Q: What is the target, and where is the site?

A: It is a HAD domain-containing protein from Burkholderiaceae. The site takes in its C-terminal helix and a neighboring short helix, with exposed hydrophobic side chains bordered by charged ones.

Q: Here is the target sequence: MNMRNSRPLDPKAPTLYVGYTSVLHVGEGIVDEDGRVKLDSGREPFEMARLLVDTLRPYRRVQLVLTTAWIQTLGEAKTASMLPEELRDRVVGSIAKFPGRFNERRNGVARTGSIIRHASAHGIRDFLALGDDLYGVPIDMFPHFLHTPSETGLATPEVLESLERWLLLNASD

And the starting 83-residue minibinder: MSEEEFRRRKRRPPLDPEELKKLKELKEKAKKAKDLEEARNVKIKLMYLFLRTKNKEELKLAIEIAKIVIEKVKKFKEEEEKQ

Modelled complex:
């Protein structure tokens, strides 16, 4: 199946930085030679993706930037192709061109740093990042980062409520 | 946990006076915002409170502020597009 062209990034659009682990499914992935994914949790890949599809449905302007480590092993196109079409159609890119810096990797804060640099480089101000490994967030950036519990991810009621409040405030236009 | 400590948690005031002061200040800043940057700064500070509050009175005030901010951001974006 041919990969569809990604939608162009709009710096003024509300933007979600979305990881896979502890957001759309539970557990770390191993991708085999056939491109199939098994999770070390024994859970179904992308079992919570429908929650995000449904939550975003009223907000057509919301664009997605992928933050999953799978981009480095599979590439951006294949990684995005694993999403349901409704999410895949919102993907405008990934943080791949903003790899963790040496000190960030040593301190365990590389994903946060990569997200901040991607948003800054593209002039994206209205963003929210979702994930369970978003460490080292500067205090003035706390409202841009929504921690997901590792075992329940996006299915966590408090996470969904916070995401809905963020969408109301940032994506209602 | 002592019984007194448990009772304090159950009887936490519905609205922290410090949170109410912050919300009132944010409401005034929202009303006075004169450009997109100021409106966005209020929006970000509101998110600190709005994402976490479980108090109905704080939530009601935060929603009032959100309505002001949404309208101001919309207005200022339109003004930037005309320039």
């Amino acid at each position: 199946m041919n990969m569809r062209n990604s939608r162009p990034l709009d710096p003024k659009a509300p933007t979600l930085y979305v990881g896979y682990t502890s957001v759309l499914h539970v557990g770390e992935g191993i991708v085999d030679e056939d491109g199939r994914v098994k999770l070390d949790s024994g859970r179904e890949p992308f079992e919570m993706a429908r929650l995000l599809v449904d939550t975003l449905r009223p907000y057509r302007r919301v664009q997605l930037v992928l933050t999953t480590a799978w981009i480095q092993t599979l590439g951006e196109a294949k990684t995005a192709s694993m999403l349901p079409e409704e999410l895949r159609d919102r993907v405008v890119g990934s943080i791949a061109k903003f790899p963790g810096r040496f000190n960030e990797r040593r301190n365990g804060v590389a994903r946060t740093g990569s997200i901040i640099r991607h948003a800054s480089a593209h002039g994206i101000r209205d963003f929210l990042a979702l994930g369970d490994d978003l460490y080292g967030v500067p205090i003035d950036m706390f409202p841009h980062f929504l921690h997901t519990p590792s075992e329940t991810g996006l299915a966590t009621p408090e996470v969904l409520e916070s995401l809905e409040r963020w969408l109301l405030l940032n994506a209602s236009d | 946990m002592s019984e007194e400590e448990f009772r304090r948690r159950k009887r936490r005031p519905p609205l922290d006076p410090e949170e109410l002061k912050k919300l009132k200040e944010l409401k005034e800043k929202a009303k006075k915002a004169k450009d997109l940057e100021e409106a966005r700064n209020v929006k970000i500070k509101l998110m600190y409170l709005f994402l976490r509050t479980k108090n109905k009175e704080e939530l009601k005030l935060a929603i009032e502020i959100a309505k002001i901010v949404i309208e101001k951001v919309k207005k200022f974006k339109e003004e930037e597009e005309k320039q």

How do they meet?

A: Mainly through the binder's third helix. Its M47, F50 and L51 cover target P143, R165, W166, L168 and L169, while its K43 pairs with target D126. All structures and outcomes here come from computation, not measurement.

Q: What does the binder mutant F50R+R52V do?

A: It ranks far lower than the start, with no reliable pose. F50 lay against target R165 and L168, whereas R52 only grazed R165. Replacing the ring with a positive charge beside that arginine is the likelier problem, though the changes are not separated.

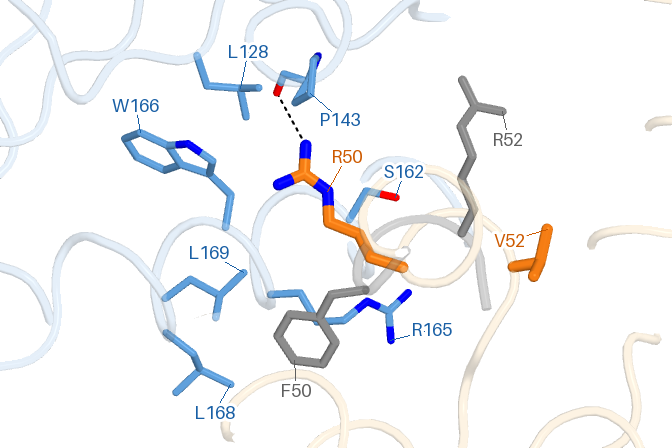
F50R+R52V near target R165, L168 and L169, with old side chains gray, new ones orange and target residues blue. Dashes in these pictures mark polar contacts in a single prediction; a bond that most other predictions lack is treated as absent in the text.

Q: And R9H+Y48F?

A: This comes out ahead in the prediction and becomes the current lead. Binder F48 gives up the tyrosine's hydrogen bond to the backbone of target I139 but rests against D140 and P143, suggesting the hydroxyl is dispensable. Position 9 makes no lasting contact either way.

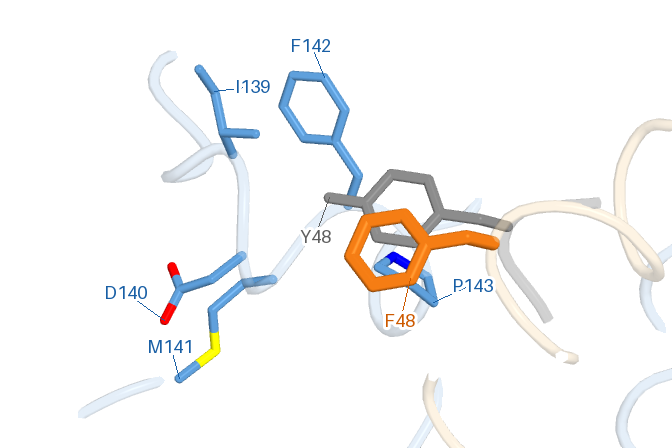
Y48F beside target I139, D140, F142 and P143.

Q: Building on that, I44Q+K77R+E78K?

A: The mutant ranks higher and takes over as the current lead. Binder I44 scarcely reached target H144, but glutamine hydrogen-bonds to it. R77 keeps the lysine's salt bridge to target D173 and adds D126, despite the positive R61 nearby. Either gain could matter, while position 78 stays off the interface.

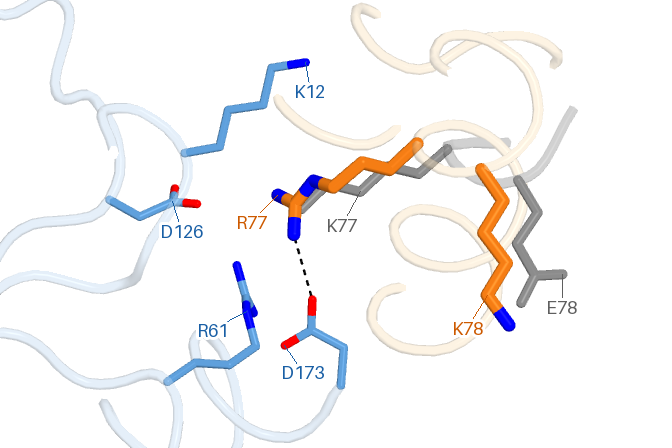
K77R+E78K with target R61, D126 and D173.

Q: How does F48W+F50E+A66L fare?

A: It falls far behind the current lead in the prediction, with no dependable placement. Glutamate could in principle pair with target R165, but it is a poor substitute for F50's ring against target L168 and L169. Extra bulk at binder positions 48 and 66 may also contribute.

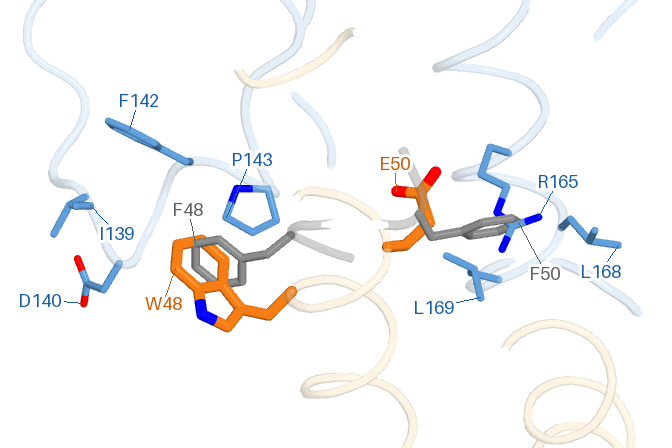
F48W+F50E near target F142, P143, R165 and L169.

Q: What about E5F+A66R?

A: The pair is computed to be strongly unfavorable. Binder A66 just brushed target L169, while arginine lies along L168 and L169 and hydrogen-bonds to S172 and the L168 backbone. However, the pose shifts: binder I70 loses both leucines, and L51 loses its bond to target S162. Position 5 remains out of contact.

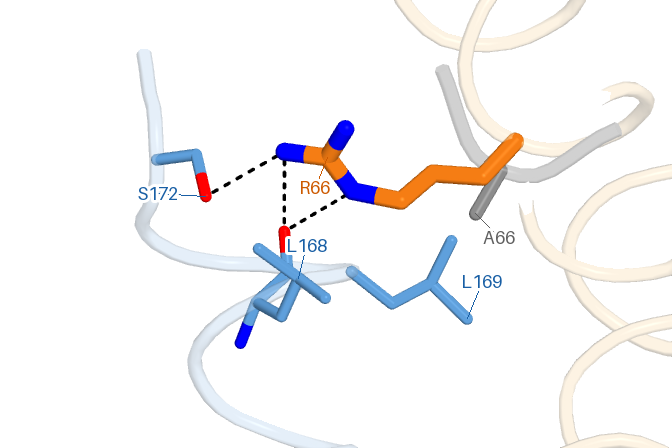
A66R beside target L168, L169 and S172.

Q: And E5F+L46F+I70V?

A: It ranks higher and is the new current lead, so E5F, still without target contact, is tolerable here. Binder F46 meets target L169 as the leucine did. The smaller V70 lets go of target L168 and S172 but keeps L169, which binder V69 now touches too. A better fit around L169 may explain the gain.

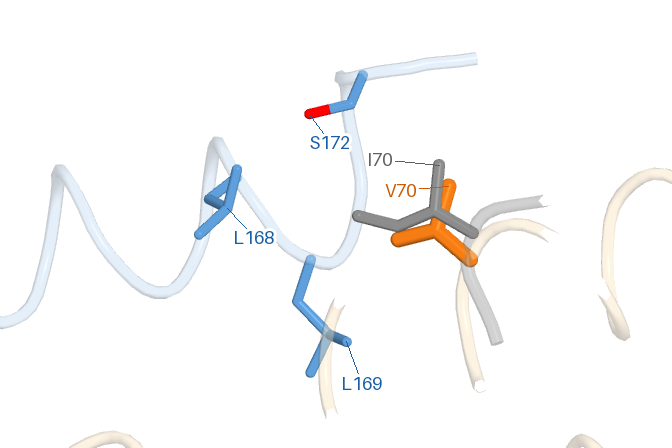
I70V with target L168, L169 and S172.

Q: What happens with F50P+L59Q+R77D?

A: It ranks much lower, and its pose is uncertain. Proline removes F50's ring and probably distorts the helix. Binder L59, which leaned on target R165, turns polar, and aspartate puts a negative charge where R77 paired with target D173. Any of these could hurt.

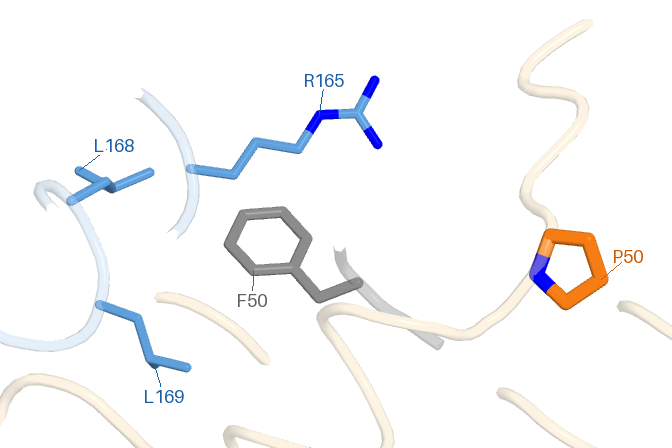
F50P laid onto the earlier pose, by target R165, L168 and L169.

Q: Q44R+F50D?

A: The prediction puts it far behind, without a convincing pose. Binder Q44 was hydrogen-bonding to target H144 and the D140 backbone, which arginine may not manage. Aspartate is short and charged, ill suited to the leucines that F50 covered.

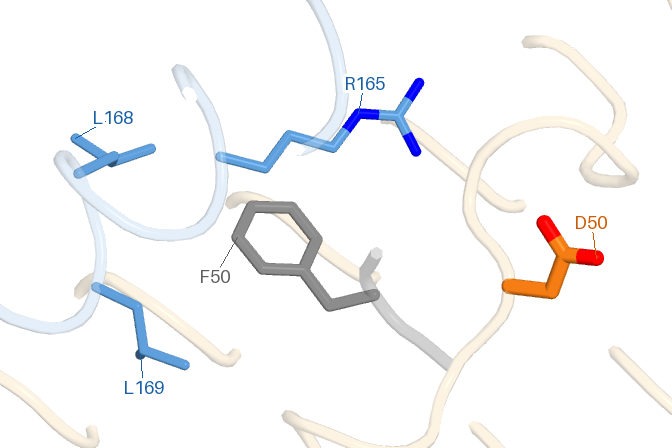
F50D laid onto the earlier pose, near target R165, L168 and L169.

Q: How about F50K+L59E+E81M?

A: These changes are computed to be highly unfavorable, leaving no trustworthy pose. Binder F50 and L59, both nonpolar neighbors of target R165, become charged, while E81 had no lasting contact. Positive and negative replacements for F50 fare alike, pointing to lost hydrophobic cover, although none comes alone.

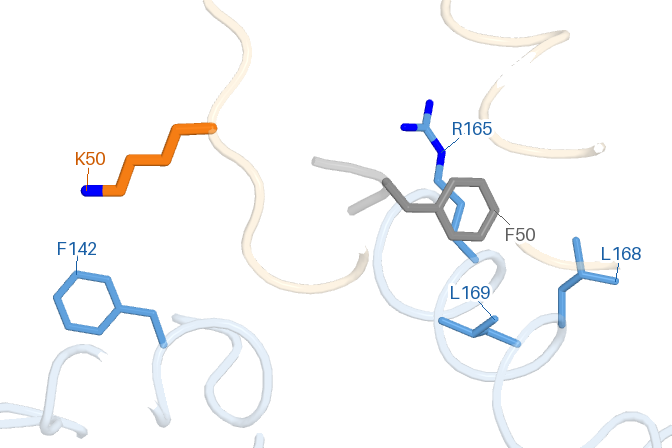
F50K laid onto the earlier pose, with target R165, L168 and L169.

Q: And R40K+F48M+K56E?

A: That mutant ranks lower. Binder K40 stays near the like-charged target R125 but loses the arginine's close fit against it. M48 retains target F142 and P143 but not D140, and position 56 touches nothing steadily. The thinner packing may be the cost.

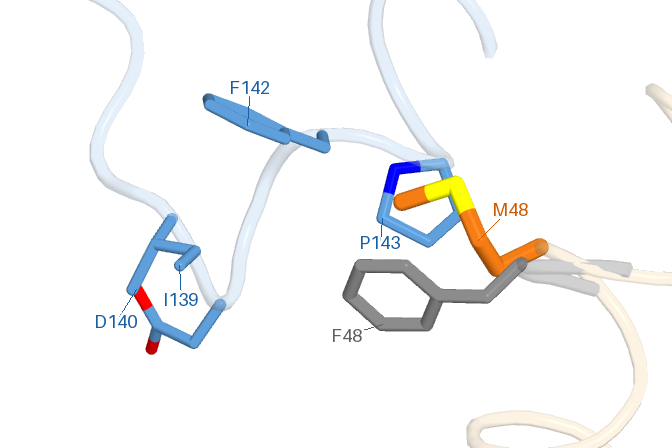
F48M beside target D140, F142 and P143.

Q: What does E37D+I63Y do?

A: It comes out ahead in the prediction and becomes the current lead. Binder I63 had no steady partner, whereas the longer tyrosine reaches target L168. Covering that leucine is the likely benefit, since position 37 stays clear of the target.

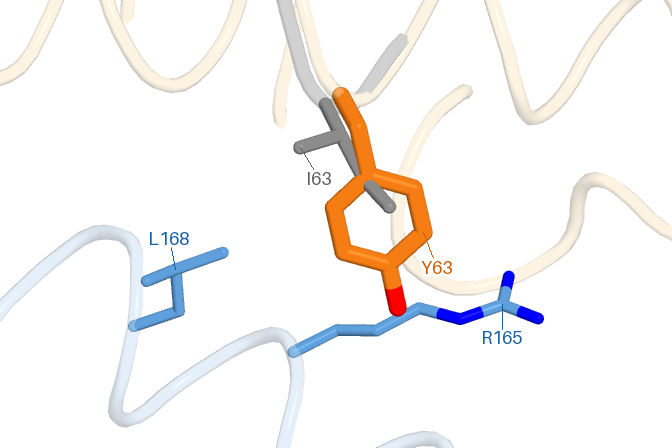
I63Y with target R165 and L168.

Q: K43E+F48I+T53A?

A: It ranks far lower, and no pose is well supported. Binder K43 formed a salt bridge with target D126, touched L169 and hydrogen-bonded to N170, so glutamate would probably be repelled by D126. Losing F48's ring against target F142 and P143 may add to that. T53 bonded to target R165 through backbone, which alanine could in principle preserve.

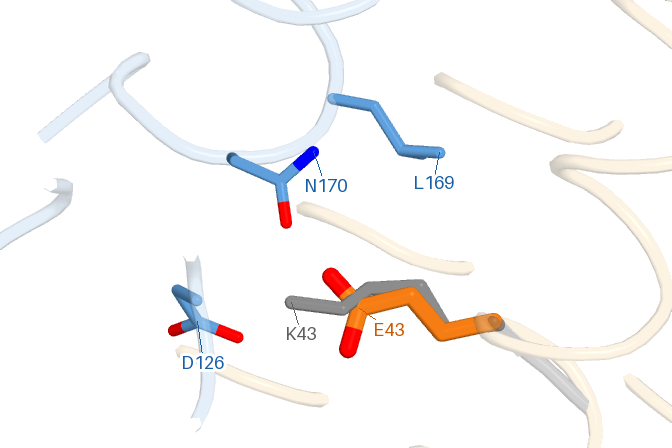
K43E laid onto the earlier pose, near target D126, L169 and N170.

Q: What of T53I+E58T+A66R?

A: It ranks about level with the current lead, which stays. Binder I53 keeps the backbone bond to target R165, and position 58 remains out of contact. R66 reaches target L168 and L169, bonding to the L168 backbone, and binder M47 gains target H144, yet no net benefit appears.

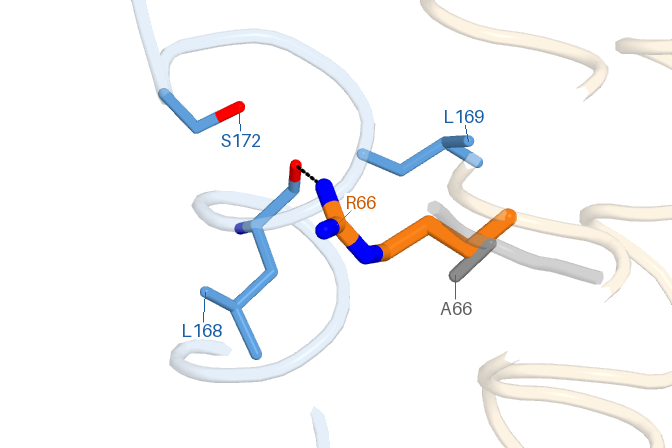
A66R near target L168, L169 and S172.

Q: And R8F+A66R?

A: The combination is computed to be unfavorable. Binder F8 newly meets target F142 and P143, with E4 and F5 also joining the interface. R66 adds both target leucines and a hydrogen bond to S172. These gains do not explain the drop.

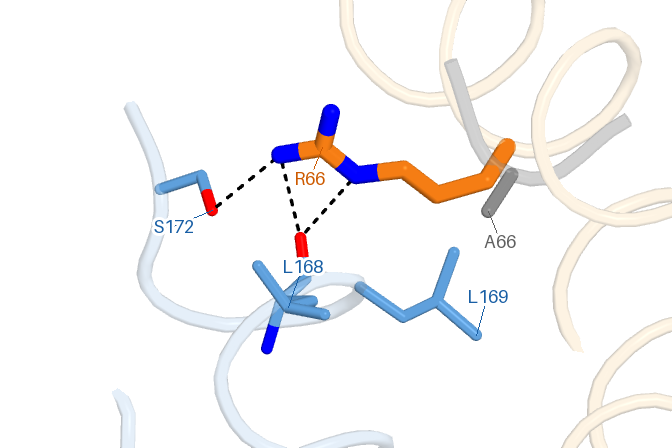
A66R alongside target L168, L169 and S172.

Q: How does P13R+A66R compare?

A: It comes out behind in the prediction. Position 13 makes no steady contact, but binder R12 gains a salt bridge to target E161, and R66 again engages target L168, L169 and S172. Meanwhile binder L51 loses its bond to target S162 and L59 leaves R165, losses that may outweigh the additions.

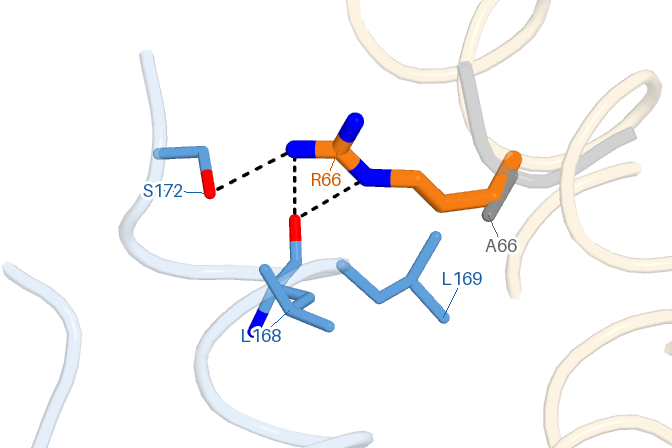
A66R with target L168, L169 and S172.

Q: Which design is best overall?

A: The one carrying E5F+R9H+E37D+I44Q+L46F+Y48F+I63Y+I70V+K77R+E78K. It ranks far higher than the start, with a confidently predicted interface.

Its sequence is: MSEEFFRRHKRRPPLDPEELKKLKELKEKAKKAKDLDEARNVKQKFMFLFLRTKNKEELKLAYEIAKIVVEKVKKFRKEEEKQ

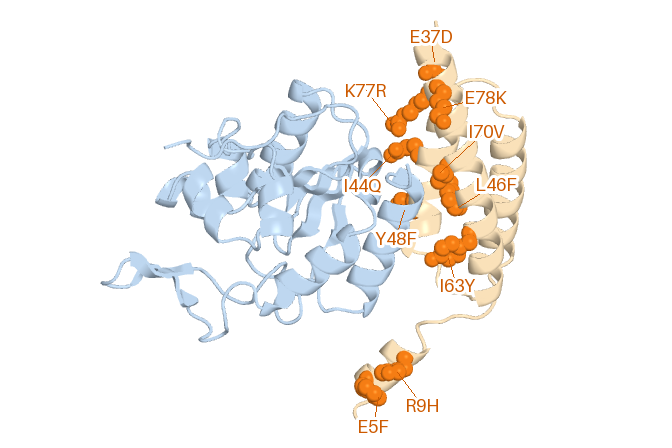
The final complex, with target pale blue, binder pale orange and side chains that differ from the start as orange spheres.

Q: What does this target want from a binder?

A: The predictions favor hydrophobic cover of its C-terminal helix: binder F50 across target R165, L168 and L169, F46, V69 and V70 around L169, and Y63 on L168. Binder M47, F48 and L51 supply nonpolar surface for target P143 and nearby residues. At the rim, they favor positive side chains at binder 43 and 77 for target D126 and D173, and a hydrogen-bonding glutamine at 44 for target H144.

With the caveat that changes always come in groups, the predictions argue against charge or proline at binder 50 and acids at 43 or 77. Arginine at 66 adds contacts but never appears in a mutant that ranks higher.